The target was an ASCH domain-containing protein from Streptomyces, and the sequence used may be just one domain of it. The binder was a 94-residue minibinder.

Target sequence: MTTLKRALLLSVHPQYAEAILLGTKTVEIRRQRVAVEPGIPLILYGTSPTKALLGAARIATVEVGHPDAIWELHHEHVGVDRVVFDRYVQAAPEVTALGIEEPITFAEPIPLARIRRALEFRPPQSYQYVSDSFVRDLVLRYPVAKELTKLMTESR

Starting binder: NEIEITNLKISVVITKEKVTVFLSMLLGDDPPQFQFTERFSEKMSRKETIIKVFSDLFKEVAPVIRLEVKDEKLAQRLIDQVGEALGKVLKSLL

Predicted complex (target, then binder):
């Protein structure tokens, strides 16, 4: 396995981030191909109005396929109904299904206003790849993110 | 299906403690973004640390381009384009 020195940070609507962190949504759908491997950390940035880092999880699986096939396999886990799903995928010929495990809810959100300068953090429009050093800086500065270190190990 | 890089932006923030490189681009419809950082320490010179973060970033951008671009020759040209841009910015810091 090639060692990749990155984690995935997602911008997600607060209601879907909450579902992920509660464990009721275990599949996240993206229209883009996302170049990640199973086992890497996933960090959740809740978009407006929340504008905060809310928690983290581990990427369990990465699957690319036609939206109909992905829906057939994962509809109970995507956290949206078919109407919302169809509107999001907009007839794309393929989508990425990110299987999510080991959710960690931060004891309190880390607001964008607090981390913007301290970590040079710029929230992505959709997602971004961040270095291991960024994740370590986050944990070092914000104790509420301390459990994120559990996701940075390969013992699962 | 024609895939190209548009809106390639690279920015760097250097503080007493660390160097952070931001890279964003639009790869076809895919908007990949990257934020890579390295802390300055006694283990490496400041120049070596800056070189490392640029090197690590480039190594992670290449697989993203290869995932989206099926034509291997085109993928390599786009990877070379990003590498050239990163190299120019790196030279300006050294």
């Amino acid at each position: 396995m090639t060692t990749l020195k990155r984690a995935l940070l997602l911008s997600v609507h607060p209601q879907y981030a909450e579902a992920i962190l509660l464990g009721t949504k275990t599949v996240e759908i993206r229209r883009q191909r996302v170049a990640v491997e199973p086992g890497i950390p996933l960090i959740l940035y809740g978009t407006s109005p929340t504008k905060a880092l809310l928690g983290a999880a581990r990427i369990a699986t990465v699957e690319v396929g036609h939206p109909d096939a992905i829906w057939e396999l994962h509809h109970e886990h995507v956290g949206v109904d078919r109407v919302v799903f169809d509107r999001y995928v907009q007839a794309a010929p393929e989508v990425t299904a990110l299987g999510i495990e080991e959710p960690i809810t931060f004891a309190e959100p880390i607001p964008l206003a607090r981390i913007r300068r301290a970590l040079e953090f710029r929230p992505p429009q959709s997602y971004q790849y961040v270095s291991d050093s960024f994740v370590r800086d986050l944990v070092l500065r914000y104790p509420v993110a301390k459990e994120l270190t559990k996701l940075m190990t390969e013992s699962r | 299906n024609e895939i190209e890089i548009t809106n390639l932006k690279i920015s760097v923030v250097i503080t007493k403690e660390k160097v952070t490189v931001f890279l964003s681009m639009l790869l076809g419809d895919d908007p990949p973004q990257f934020q890579f950082t390295e802390r300055f320490s006694e283990k490496m010179s400041r120049k070596e640390t800056i070189i490392k973060v640029f090197s690590d970033l480039f190594k992670e951008v290449a697989p993203v381009i290869r995932l989206e671009v099926k034509d291997e020759k085109l993928a390599q040209r786009l990877i070379d384009q990003v590498g050239e841009a990163l190299g120019k910015v790196l030279k300006s810091l050294l």

The site centred on the target's strand from Tyr127 to Ser131, which paired with the binder's third strand through backbone hydrogen bonds. On one side lay the target's Ala118 to Arg122 and the helix bearing Asp137. On the other, the binder's first helix met the target's Arg6 and the loop around Arg33.

All structures and outcomes here were computed, so the effects on binding, however believable, are predictions and were never measured. Each design was built on the current lead and compared with it.

## Design 1: positions 11 and 34

Changing the binder's Ser11 to Gly and Phe34 to Met was predicted to be neutral. Ser11, on the first strand, had hydrogen-bonded to the target's Arg122, whereas glycine made no lasting contact. On the third strand, methionine lay against the target's Tyr129 as phenylalanine had. The serine bond and the aromatic ring both looked dispensable, although opposing effects could have cancelled. The starting binder remained the lead.

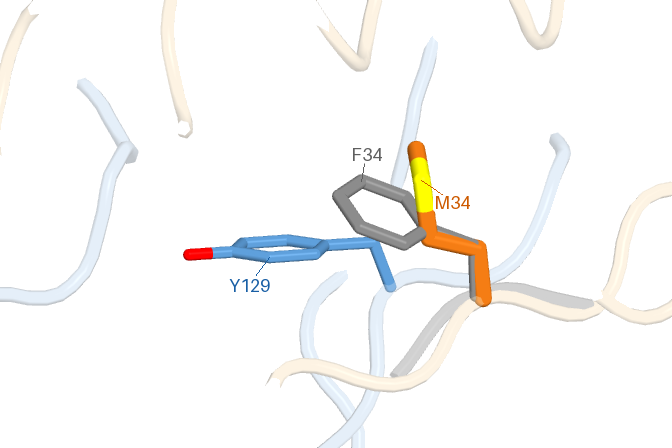
Phe34 to Met beside the target's Tyr129, with the old side chain in gray, the new one in orange and target residues in blue. Throughout, dashed lines are the polar contacts of just the one model drawn; the text goes by what most predictions agree on, which may be fewer bonds.

## Design 2: position 32

With Pro32 changed to Val, the binder ranked far higher. This third-strand proline had only grazed the target's Tyr127 and Tyr129, and valine only grazed Tyr127, so direct contacts did not explain the gain. Proline lacks a backbone NH and fits poorly within strands, while valine favors them, so the change may have steadied the strand that pairs with the target. This became the current lead.

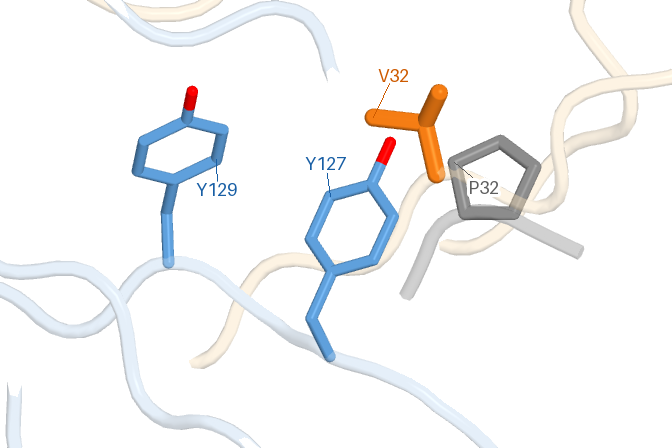
Pro32 to Val, shown with the target's Tyr127 and Tyr129.

## Design 3: position 11

Ser11 to Glu was predicted to be beneficial. The serine's hydrogen bond to the target's Arg122 became a salt bridge. Placing a carboxylate against that positive side chain probably outweighed the contacts lost elsewhere, including the bond from the binder's Asp30 to the target's Tyr127. Glu11 was carried forward alongside Val32.

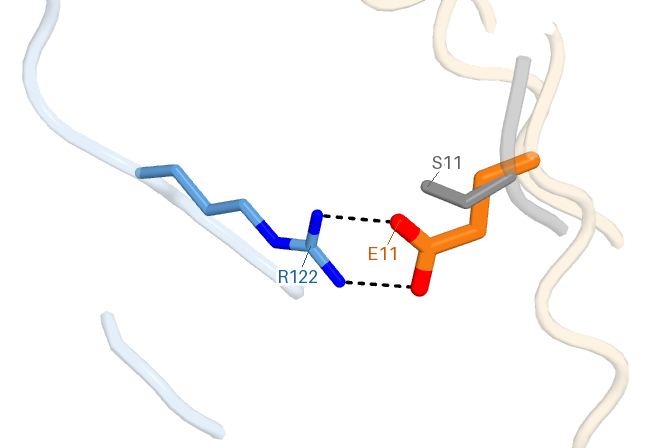
Ser11 to Glu next to the target's Arg122.

## Design 4: position 36

Replacing Phe36 with Met was predicted to be severely damaging. From the third strand, the ring had rested against the target's Arg6, Val130 and Ser131, and methionine kept only Ser131. The binder's neighboring Thr37 also lost its backbone bond to Ser131. A broad, rigid ring apparently filled this spot and supported the strand pairing in a way a slim, flexible chain could not. Phe36 stayed.

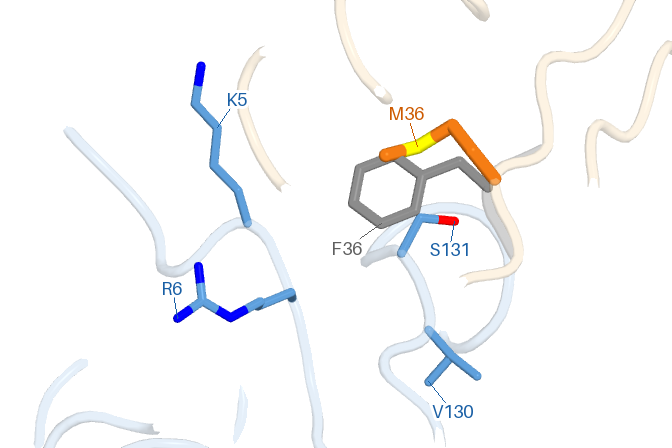
Phe36 to Met among the target's Lys5, Arg6, Val130 and Ser131.

## Design 5: position 60

The design changing Glu60 to Tyr ranked far lower. On the binder's first helix, Glu60 had lain against the target's Lys5 and Arg6 and formed a salt bridge with Arg6. Tyrosine touched Leu4 and Arg6 but offered no charge. Packing alone seemed a poor substitute for an ion pair at this basic patch, and the change was dropped.

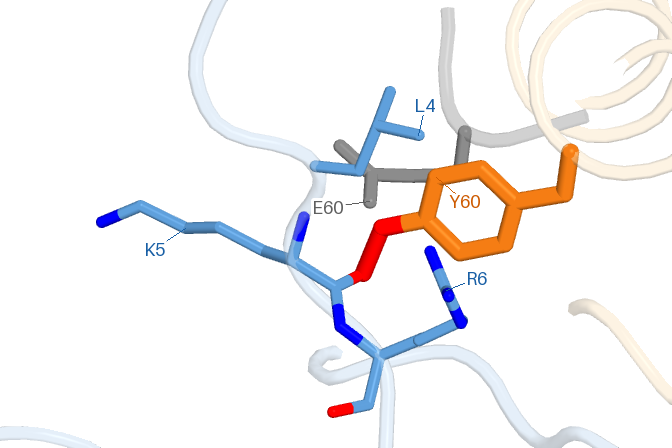
Glu60 to Tyr near the target's Leu4, Lys5 and Arg6.

## Design 6: positions 18 and 60

Lys18 to Asp together with Glu60 to Asp was predicted to be strongly deleterious. Lys18, on the second strand, had hydrogen-bonded to the backbone of the target's Ala118, touched Leu119 and formed a salt bridge with Asp137. Aspartate lost all of that and put a negative charge near Asp137. The binder's Asp60 still touched the target's Arg6 but made no salt bridge, presumably because it was too short. Either change could have caused the decline, and neither was kept.

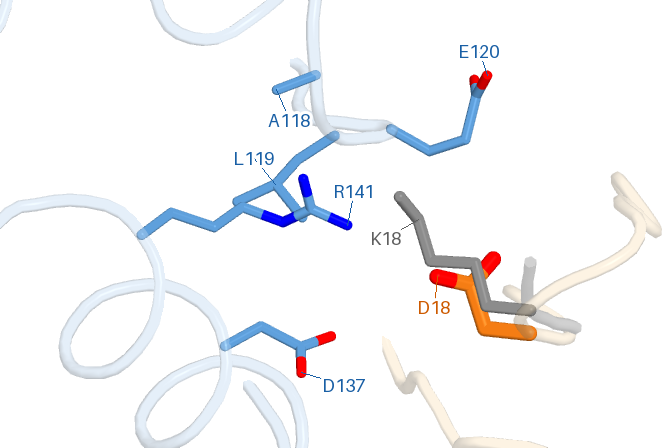
Lys18 to Asp with the target's Ala118, Leu119, Glu120, Asp137 and Arg141.

## Design 7: positions 13 and 33

Val13 to Ile and Gln33 to Lys were predicted to be tolerated as a pair, leaving the rank about level. On the first strand, isoleucine sat against the target's Glu120 just as valine had. On the third, lysine preserved both the contact with the target's Gln128 and the backbone pairing with Tyr129, which needs no particular side chain. The current lead stood.

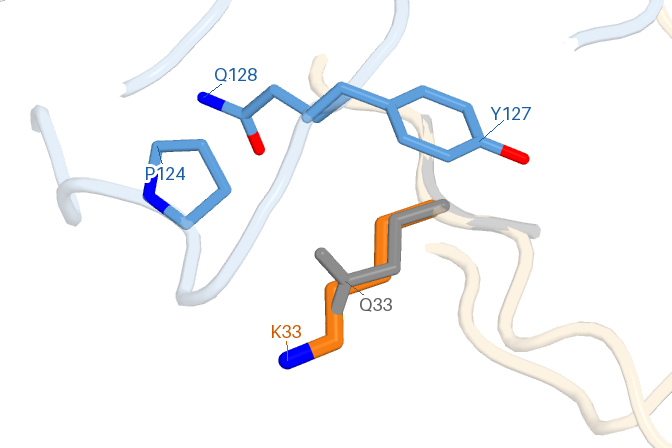
Gln33 to Lys alongside the target's Pro124, Tyr127 and Gln128.

## Design 8: positions 38 and 64

Changing Glu38 to Arg and Val64 to Thr sent the binder far lower in rank. Glu38, on the third strand, had hydrogen-bonded to the target's Ser133, which arginine hardly reached. The charge reversal may also have been unwelcome near the target's Arg136. On the helix, threonine kept valine's contact with the target's Tyr129, added one with Ala35 and hydrogen-bonded to Arg6. Those additions did not rescue the pair, whose effects could not be separated, and both changes were discarded.

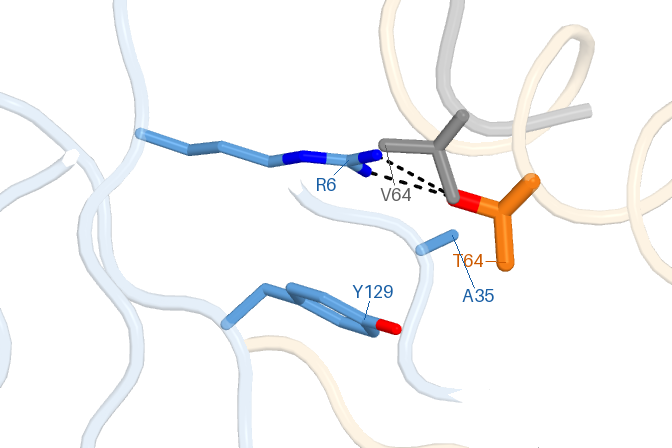
Val64 to Thr with the target's Arg6, Ala35 and Tyr129.

## Design 9: position 38

On its own, Glu38 to Met was predicted to be deleterious. Like arginine, methionine made only glancing contact with the target's Ser133, and the hydrogen bond disappeared. Together the two designs suggested that this position needed a good hydrogen-bond acceptor, perhaps an acidic one. Glu38 was retained.

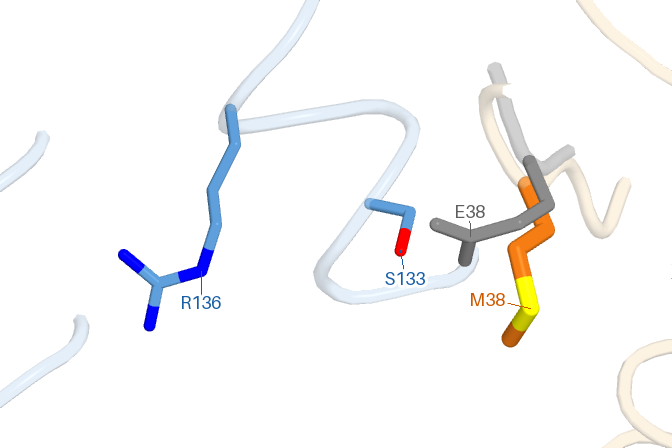
Glu38 to Met beside the target's Ser133 and Arg136.

## Design 10: position 37

Thr37 to Ser ranked about the same as the current lead. Threonine, on the third strand, had made a backbone bond to the target's Ser131 and nestled against Ser133 and Phe134. Serine gave up that packing but made backbone bonds to both Ser131 and Ser133. The trade appeared even, and the lead kept threonine.

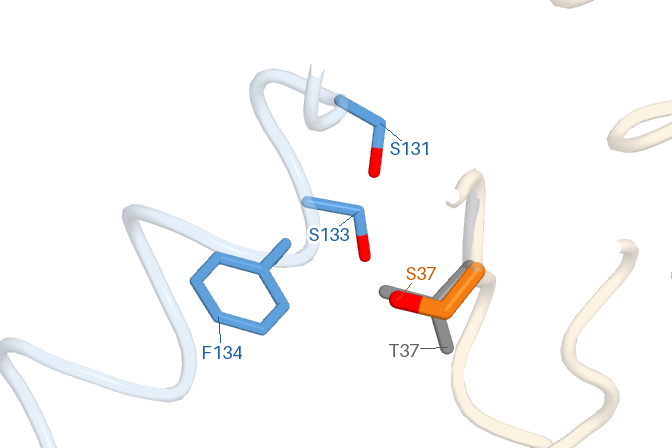
Thr37 to Ser near the target's Ser131, Ser133 and Phe134.

## Design 11: positions 22 and 31

The combination of Phe22 to Glu and Pro31 to Glu was predicted to be highly damaging. Phe22, on the second strand, had lain across the target's Glu120 and Arg122. Glutamate exchanged that packing for a salt bridge with Arg122, which the binder's Glu11 already engaged. On the third strand, Glu31 kept the backbone bond to the target's Tyr127 but lost proline's contact with Gln32. A further ion pair may have been worth less than the lost packing, though neither change was tested alone. The lead was unchanged.

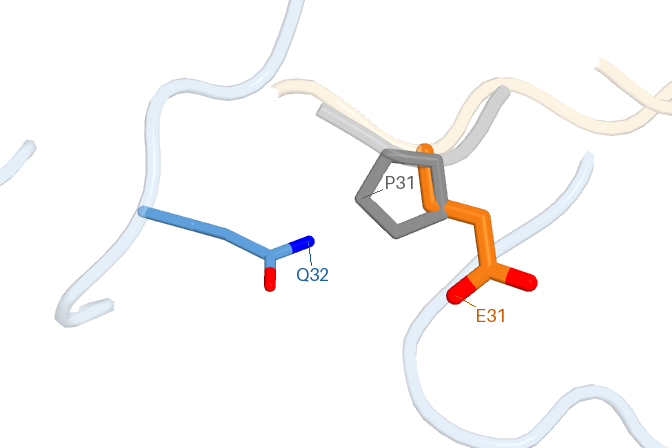
Pro31 to Glu next to the target's Gln32.

## Design 12: positions 30 and 63

A binder carrying Asp30 to Asn and Pro63 to Lys ranked higher. Asp30, on the third strand, had only brushed the target's Gln32 and Arg33. Asparagine settled against Arg33 and hydrogen-bonded to its backbone, and its amide can donate a bond where a carboxylate cannot. Pro63 had scarcely touched the target's Arg6, and lysine brought a like charge close to it. That looked unfavorable, but removing a proline from the helix may have compensated. The gain belonged to the pair, which entered the current lead.

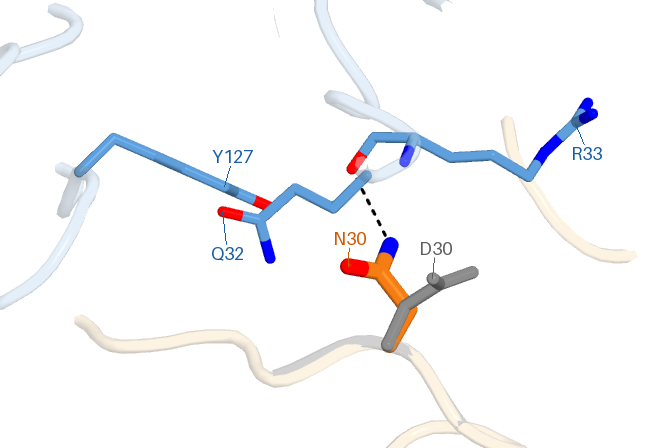
Asp30 to Asn with the target's Gln32, Arg33 and Tyr127.

## Design 13: positions 4 and 18

Glu4 to Lys plus Lys18 to Arg was predicted to be advantageous. The binder's position 4, in a loop, had no stable target contact before or after. Arg18 kept the bond to the backbone of the target's Ala118 and the salt bridge with Asp137, and added another with Glu120. Its broad guanidinium group, able to span both acids, offered the likelier explanation, although an indirect effect of Lys4 could not be excluded. Both changes were carried forward.

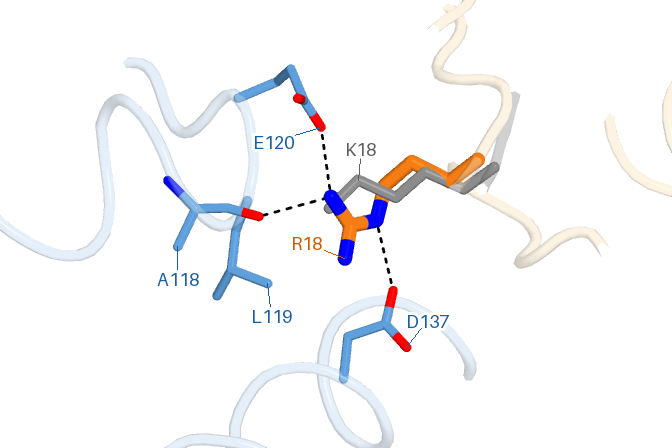
Lys18 to Arg among the target's Ala118, Leu119, Glu120 and Asp137.

## Design 14: positions 11 and 22

With Glu11 changed to Gln and Phe22 to Gln, the design ranked lower. Gln11 lost the salt bridge to the target's Arg122 and found no regular partner. Gln22 barely reached Arg122, where the ring had covered both it and Glu120. The binder's Arg18 also lost its bridge to Glu120. Removing charge and packing together probably loosened this side of the interface, and neither change was adopted.

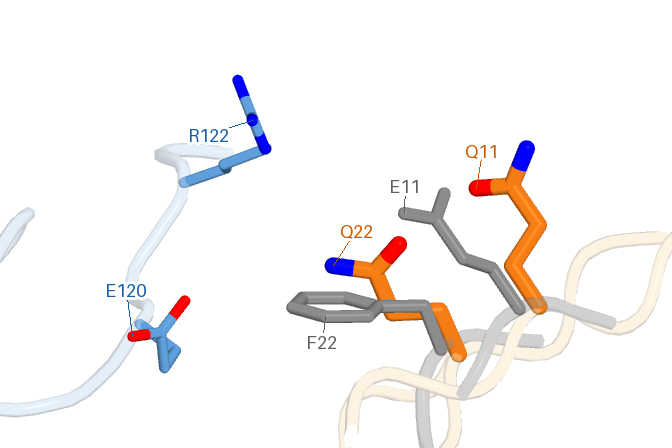
Phe22 to Gln and Glu11 to Gln, with the target's Glu120 and Arg122.

## Design 15: position 64

Val64 to Trp was predicted to be deleterious. Tryptophan kept the helix's contact with the target's Tyr129 and also reached Ala35. Elsewhere, some bonds formed while the binder's Asn30 and Gln35 lost theirs to the target's Gln32 and Leu119, respectively. The bulky ring may have shifted the binder, but the contacts gave no clear cause. Val64 remained.

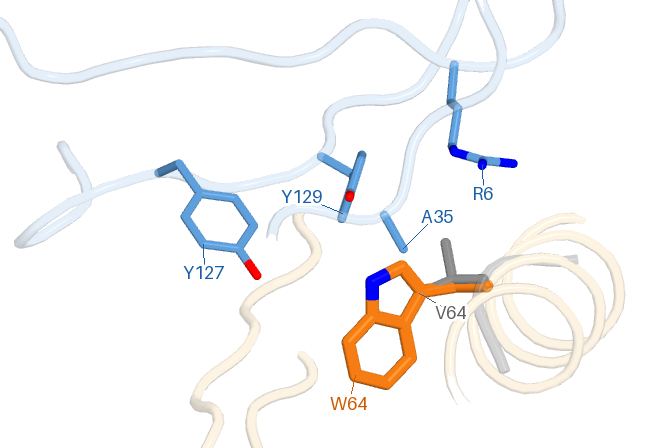
Val64 to Trp with the target's Arg6, Ala35, Tyr127 and Tyr129.

## The final binder

Design 13 was the best overall, ranking far higher than the start with a confidently predicted interface. It carried Glu4 to Lys, Ser11 to Glu, Lys18 to Arg, Asp30 to Asn, Pro32 to Val and Pro63 to Lys.

Final binder: NEIKITNLKIEVVITKERVTVFLSMLLGDNPVQFQFTERFSEKMSRKETIIKVFSDLFKEVAKVIRLEVKDEKLAQRLIDQVGEALGKVLKSLL

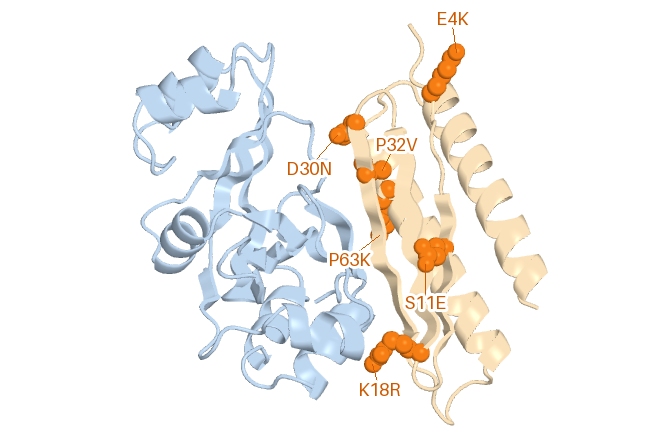
The whole final complex, with the target in pale blue, the binder in pale orange and side chains that differ from the start as orange spheres.

## What this target wants

The predictions favored a binder strand paired with the target's Tyr129 and Ser131 through the backbone of binder residues 33, 35 and 37. That strand did best with valine rather than proline at 32, a phenylalanine ring at 36 and glutamate at 38 for the target's Ser133 and Arg136. Binder positions 13, 33, 34 and 37 accepted the substitutes tried.

Around the strand, the predictions favored charges that could reach their opposites: the binder's Glu11 for the target's Arg122, Glu60 for Arg6, and Arg18 for Glu120 and Asp137. The binder's Phe22 over the target's Glu120 and Arg122, and its Asn30 against Arg33, were also favored, though both were tested only in paired changes.

The changes to avoid on their own were methionine at binder position 36 or 38, tyrosine at 60 and tryptophan at 64. Reversing the charge at 18 or 38, shortening the acid at 60 and making 22 polar also appeared only in designs that ranked lower, each with a second change.